# A minibinder against an NFACT RNA-binding domain

The starting design is a minibinder that lays a strand along an exposed strand of its target, an NFACT RNA-binding domain-containing protein from Rhodymeniophycidae. Every structure and outcome here is computed, and nothing rests on measured binding.

Target: MKSLNSSDGLLIRVGETAAENDTLWRGAKQNDLWFHADGMSSPHVVLSVPGKKKKEAQLSDAIHECTQLVKYYSKARDMAQVTVMYIEAKWVSADPSGKAGSVILKKDPRRTKVVFDERCMEFMLAQLKRK

Starting binder: EEEEEETITIRIGEDIEIVIKKSVDEDGEAEFTVSVTYKGKTYSAVGVDSFERALETAAYLLKEILQ

The two are predicted to dock like this:
Amino acid sequence: MKSLNSSDGLLIRVGETAAENDTLWRGAKQNDLWFHADGMSSPHVVLSVPGKKKKEAQLSDAIHECTQLVKYYSKARDMAQVTVMYIEAKWVSADPSGKAGSVILKKDPRRTKVVFDERCMEFMLAQLKRK
Amino acid sequence: EEEEEETITIRIGEDIEIVIKKSVDEDGEAEFTVSVTYKGKTYSAVGVDSFERALETAAYLLKEILQ
Repeated sequence: MKSLNSSDGLLIRVGETAAENDTLWRGAKQNDLWFHADGMSSPHVVLSVPGKKKKEAQLSDAIHECTQLVKYYSKARDMAQVTVMYIEAKWVSADPSGKAGSVILKKDPRRTKVVFDERCMEFMLAQLKRK
Repeated sequence: EEEEEETITIRIGEDIEIVIKKSVDEDGEAEFTVSVTYKGKTYSAVGVDSFERALETAAYLLKEILQ
């Protein structure tokens, strides 16, 4: 499991396996944001949101960074763009028919079109090289 | 690169739409998404690992959204 900090100092975690994805969404706090590629296999990414609730506009840089990570670690890495969806973790639940990493969303998530941001990804990847 | 998503859309009357999408990665592994929309409200599932399970999930979501 990868752990990174957003440019605003918020914890970001990236699941690397179905088992890690399952642990990640199950351990997320209600106001954390959960990210996934729309309509395709991808890692789960969770942004830890501080206990004091922030509006989405105050999280825009961290949201952008999480969507870049979803694209980079998915099969969409080299595509020109991908749609990434995100939602508060309180709306994410177990799929009763599902296996590890399968989830149900009981609210329509927000969606954004993501194109590779080289400067953002250089910042994110530099953190991983220090480990 | 050309990769088409396979999509099944089921409409029941004017109020219910079920969409199942198949995605196939480079490893050949199938993954499905399911959405059920009822009067503008949508429940969905991601990470579904077979078409049979996608049908089961669609049925579950339909039950939940109609409550």

In the binder's fourth strand, S44 and V46 pair backbones with target L105 and V103, and V46 rests against target W34 and H36. The binder's helix lies alongside: R53 and T57 hydrogen-bond to the target's 95–97 loop, Y60 and L61 cover target I104, and E64 forms a salt bridge with target K106. Binder S23, E31 and T33 meet the target's 39–41 loop.

## A45L+V48L+E64M

When A45L+V48L+E64M is introduced into the starting design, predicted binding declines sharply. Binder A45 sits against target I104, V48 grazes target D95 and S102, and E64 pairs with target K106. The variant has no reliable pose, so crowding and the missing charge are both only suspects. The starting design remains the current lead.

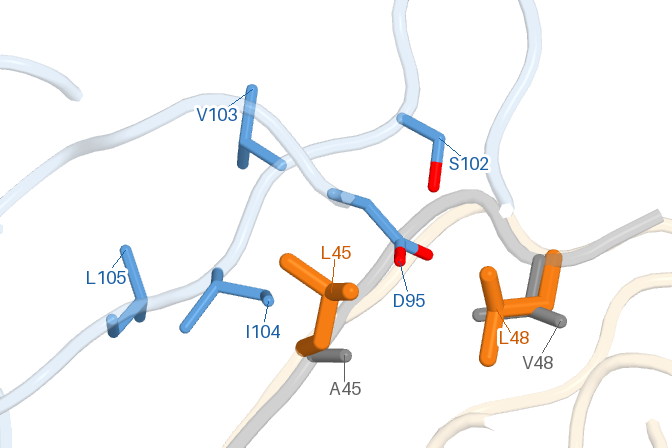
A45L and V48L laid onto the earlier pose near target D95, S102 and I104, with old side chains gray, new ones orange and target residues blue. Only one of the repeated predictions is pictured each time, with dashes for its possible hydrogen bonds; the text follows the consensus of the predictions, so the two can differ.

## E1D+E3P+E5Y

The E1D+E3P+E5Y variant is predicted to outperform the current lead. None of these N-terminal glutamates holds a steady contact. Now P3 nestles against target M40 and M79, Y5 lies over target G39 and hydrogen-bonds to the backbone of target D38, and D1 brushes target Q81. The added surface plausibly outweighs the hydrogen bonds lost at binder R53 and T57. All three mutations carry forward.

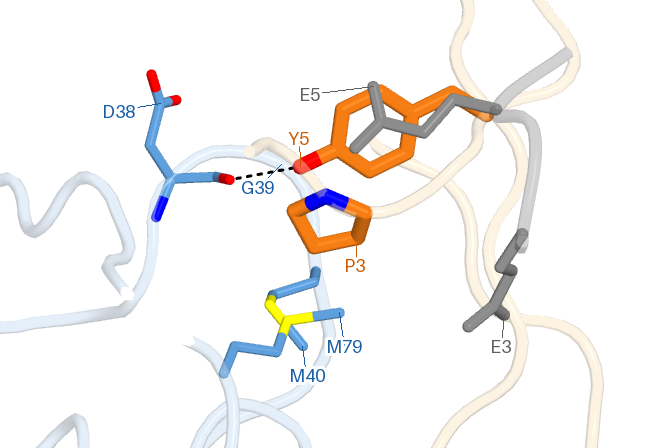
E3P and E5Y beside target D38, G39, M40 and M79.

## L61F

If the binder takes on L61F, its predicted engagement is severely impaired. The helix leucine leans on target I104, and with phenylalanine no dependable pose emerges. A rigid ring may fit poorly where a branched aliphatic side chain sits. Leucine stays.

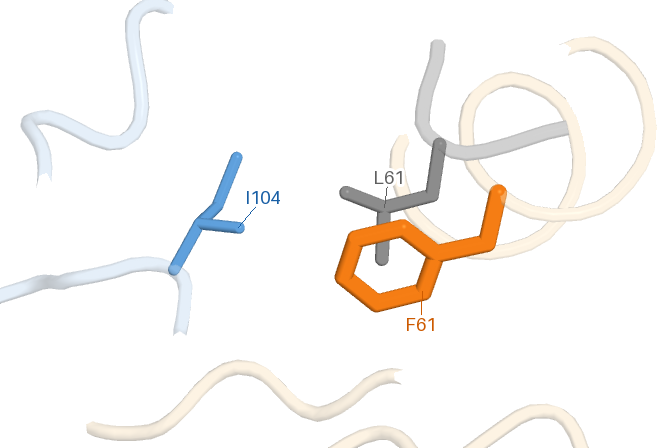
L61F next to target I104.

## G47A

For the G47A variant, computed binding weakens. The backbone of this binder loop glycine hydrogen-bonds to target K99 and S102, whereas alanine leaves the pose uncertain. The loop probably needs glycine's small size or conformational freedom, and G47 is kept.

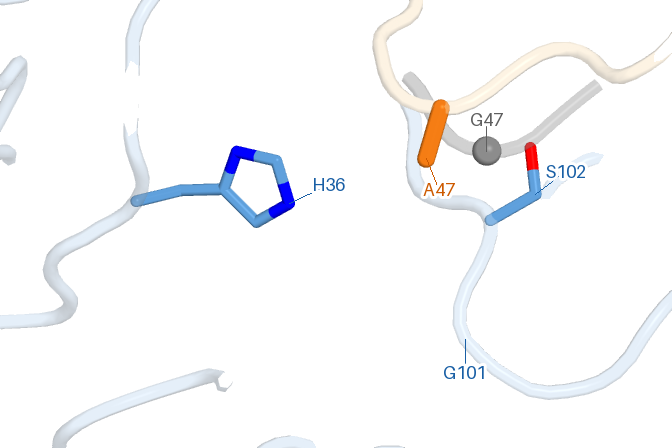
G47A near target H36, G101 and S102.

## D25F+Y60W+E64Y

With D25F+Y60W+E64Y introduced, predicted affinity falls steeply. Binder D25 skims target K75, Y60 covers target P96 and I104, and E64 pairs with target K106. The variant removes two acids near lysines and adds aromatic bulk, but without a trustworthy pose I cannot apportion blame. None is retained.

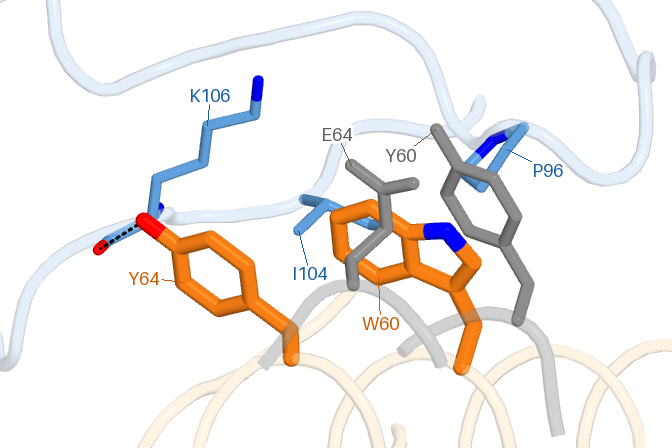
Y60W and E64Y by target P96, I104 and K106.

## E31N+Y43F

As for E31N+Y43F, the binder ends up binding better in the model. In the third strand, N31 trades the glutamate's hydrogen bond to target S41 for contact with target M40. F43 lies against target K106 as the tyrosine does, suggesting that the ring is sufficient. Binder S23 also gains a hydrogen bond to the backbone of target G39, and binder D27 a salt bridge with target K75. The pair joins the current lead, with credit unresolved.

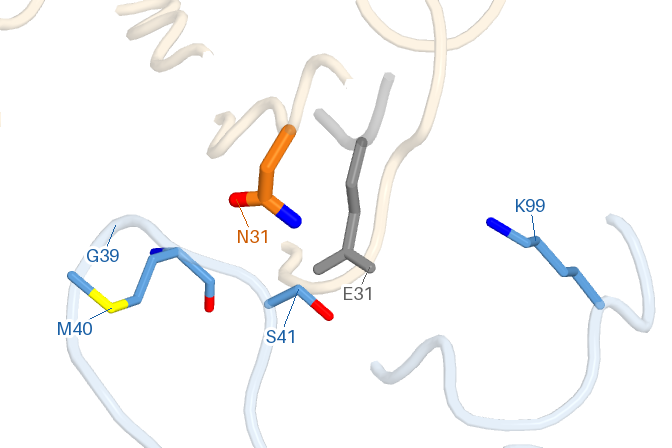
E31N beside target G39, M40 and S41.

## Y5F+N31E

When Y5F+N31E enters the current lead, predicted binding declines. Lacking the hydroxyl, F5 loses the hydrogen bond to the backbone of target D38, along with its hold on target G39. E31 regains target S41, but the bond from binder S23 to target G39 disappears. Either mutation could be responsible, and Y5 and N31 stay.

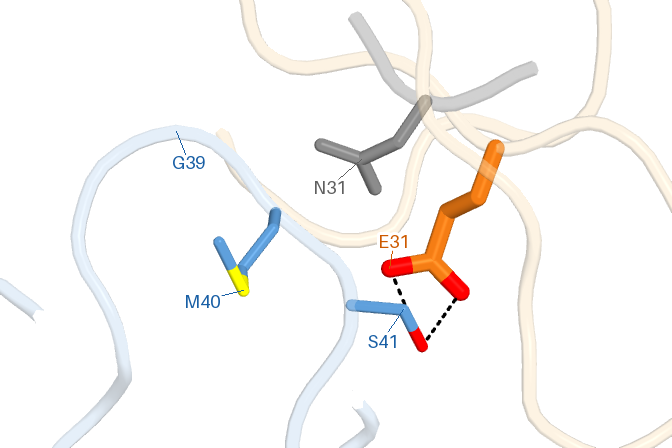
N31E beside target G39, M40 and S41.

## D25Y+R53E+E64Q

The D25Y+R53E+E64Q variant is predicted to perform far worse than the current lead. It removes the acids that pair with target K75 and K106, and reverses the charge of a helix residue grazing target S97. Poorer charge matching is a reasonable guess, though no convincing pose is available to check it. The lead is unchanged.

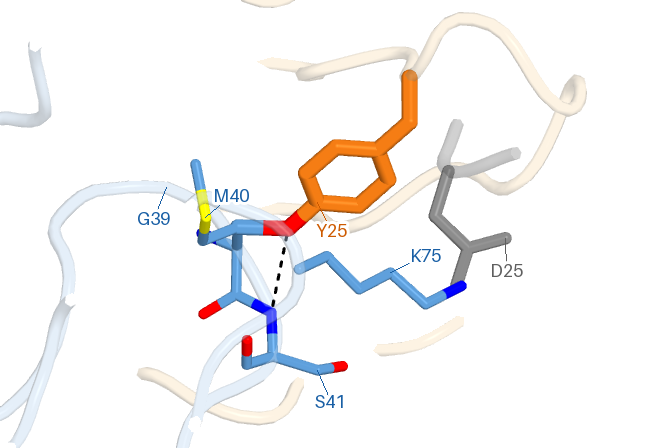
D25Y near target K75 and the loop from G39 to S41.

## T57L

If the binder takes on T57L, its engagement will likely be enhanced. By now this helix threonine has no steady partner, while leucine reaches target P96, whose nonpolar ring should suit it. Binder R53 also forms a salt bridge with target D95, and binder V46 adds contact with target H36 and L105. L57 carries forward.

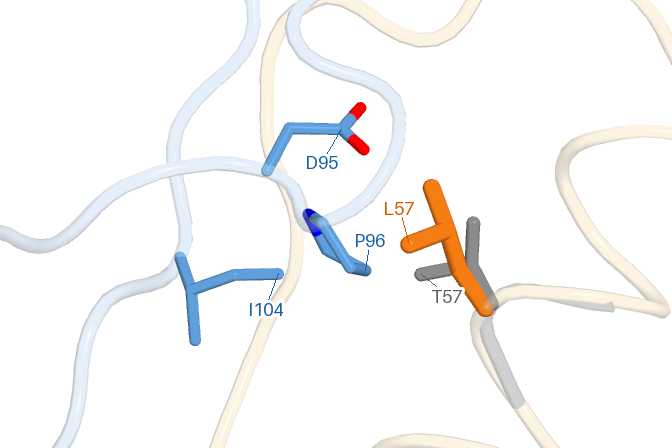
T57L near target D95, P96 and I104.

## Y60S+L61H

For the Y60S+L61H variant, predicted binding drops heavily. Binder Y60 and L61 cover target P96 and I104 respectively, and neither polar replacement keeps a steady contact. The pose shifts and binder Y5 leaves its site, suggesting that this hydrophobic helix face helps position the whole binder. Both mutations are discarded.

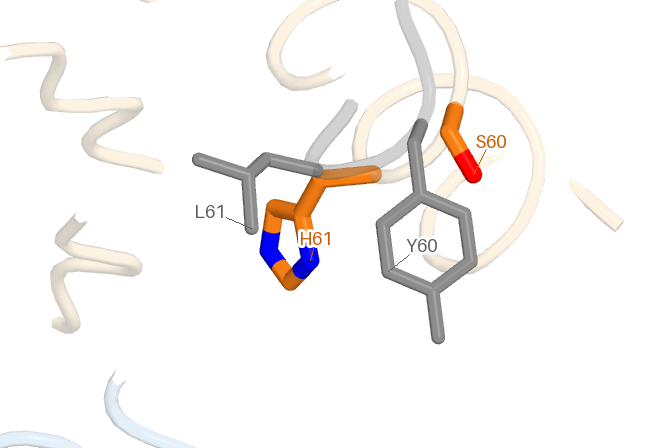
Y60S and L61H, with the old binder laid onto the new pose.

## L61K

With L61K introduced, modelled affinity falls steeply. Lysine gives up the leucine's contact with target I104, and again the binder shifts and Y5 disengages. Taken with phenylalanine and histidine, this suggests that the site needs both leucine's shape and its nonpolar character. L61 remains.

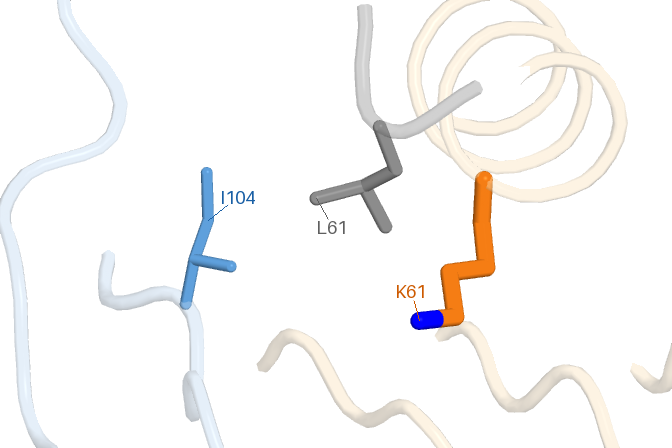
L61K next to target I104.

## V24K

As for V24K, the binder is predicted to bind about as well as before. Neither side chain at this second-strand position steadily touches the target. Neighboring binder D25 loses its salt bridge with target K75 at no evident cost. The current lead keeps valine.

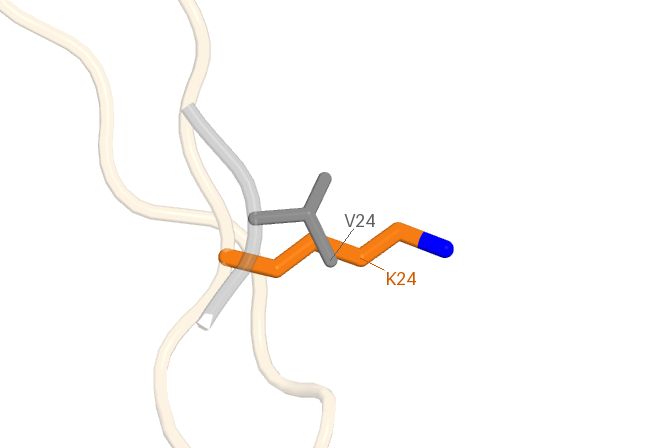
V24K on the binder's second strand.

## T33L

When T33L is introduced, predicted binding improves greatly. In the third strand, threonine just grazes target G39, and leucine extends to target D38, M85 and R111 as well, all lightly. Those contacts hardly explain so large a gain. Binder D1 also acquires hydrogen bonds to the backbone of target A80 and Q81, so leucine may help seat the N-terminus indirectly. This becomes the current lead.

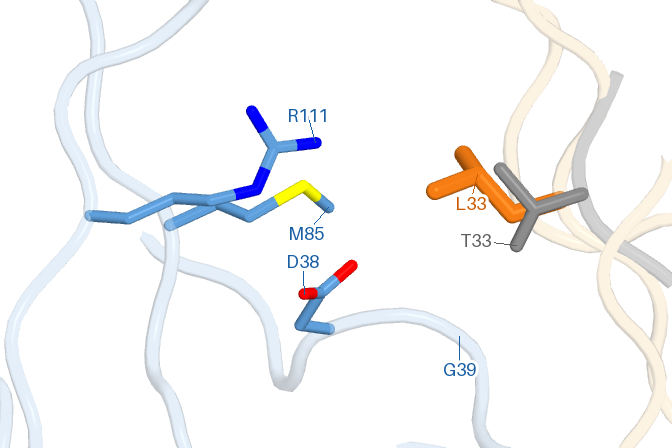
T33L among target D38, G39, M85 and R111.

## E2S+L33W+A45G

The E2S+L33W+A45G variant is computed to perform far worse than the current lead. Binder S2 hydrogen-bonds to target T83 where the glutamate engages target Q81, W33 only brushes target R111, and G45 keeps the alanine's faint contact with target V103 and I104. Binder D1 loses target A80 and binder P3 loses target V82. A displaced N-terminus may explain the drop, though no single mutation can be blamed. None is kept.

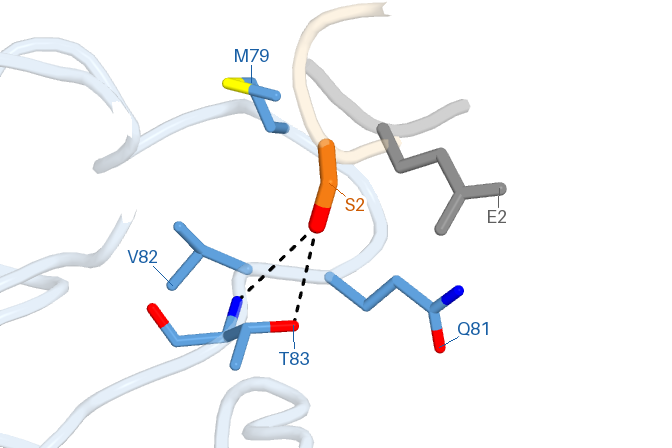
E2S near target M79, Q81, V82 and T83.

## D1I

If the binder takes on D1I, its predicted engagement is badly impaired. The terminal aspartate rests on target M79 and hydrogen-bonds to the backbone of target A80 and Q81, but isoleucine holds no steady contact. Binder E2 and P3 lose contacts too, so the short polar side chain probably pins this segment. D1 stays.

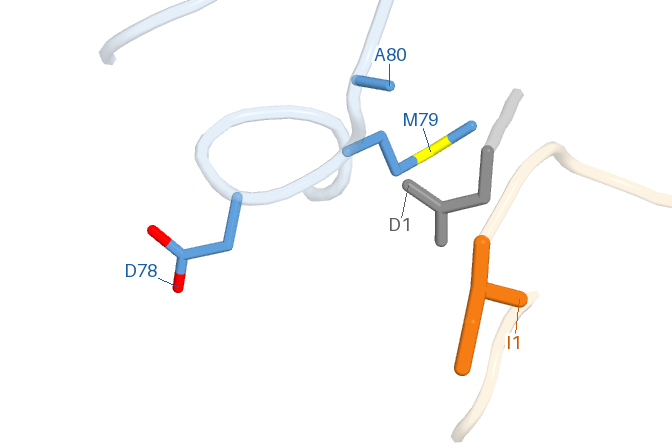
D1I beside target D78, M79 and A80.

## R53K

For the R53K variant, predicted binding holds about steady. The helix arginine forms a salt bridge with target D95 and a hydrogen bond to target S97, and lysine maintains neither. These bonds apparently contribute little. The lead retains arginine.

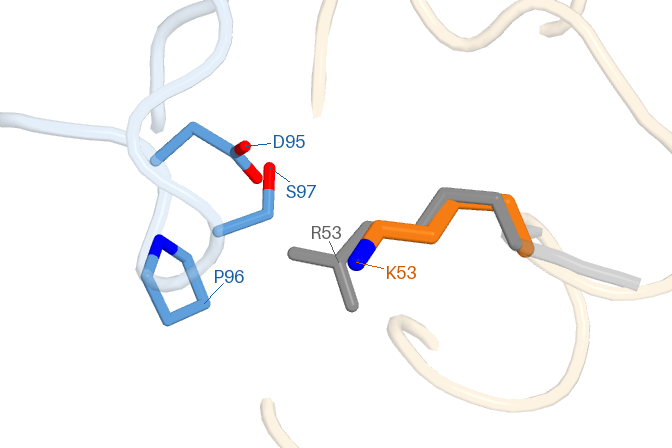
R53K near target D95, P96 and S97.

## The final design

The best design overall carries E1D+E3P+E5Y+E31N+T33L+Y43F+T57L. Its predicted binding is far better than the starting design's, and its interface is confidently modelled.

Final binder: DEPEYETITIRIGEDIEIVIKKSVDEDGEANFLVSVTYKGKTFSAVGVDSFERALELAAYLLKEILQ

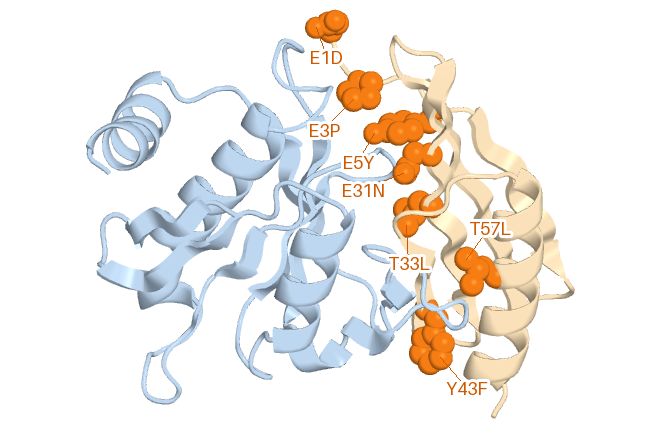
The final complex, with the target pale blue, the binder pale orange and side chains that differ from the start as orange spheres.

## What this target wants

The predictions favor a binder strand paired with target V103, L105 and D108, with binder V46 against target W34, H36 and M85, followed by glycine at 47. On the helix, they favor leucines at 57 and 61 facing target P96 and I104, with Y60 alongside.

Across the site, they favor aspartate at binder position 1, against target M79 to Q81, and leucine at 33. Binder P3, Y5, N31 and F43 belong to favored combinations but are never tested alone. Keeping E64 opposite target K106 is prudent, although it only ever changes with other residues.

The models argue against an aromatic or charged residue at binder position 61, even an added methyl at 47, and isoleucine at 1. Lysine is tolerated at 24 and 53, with no predicted gain.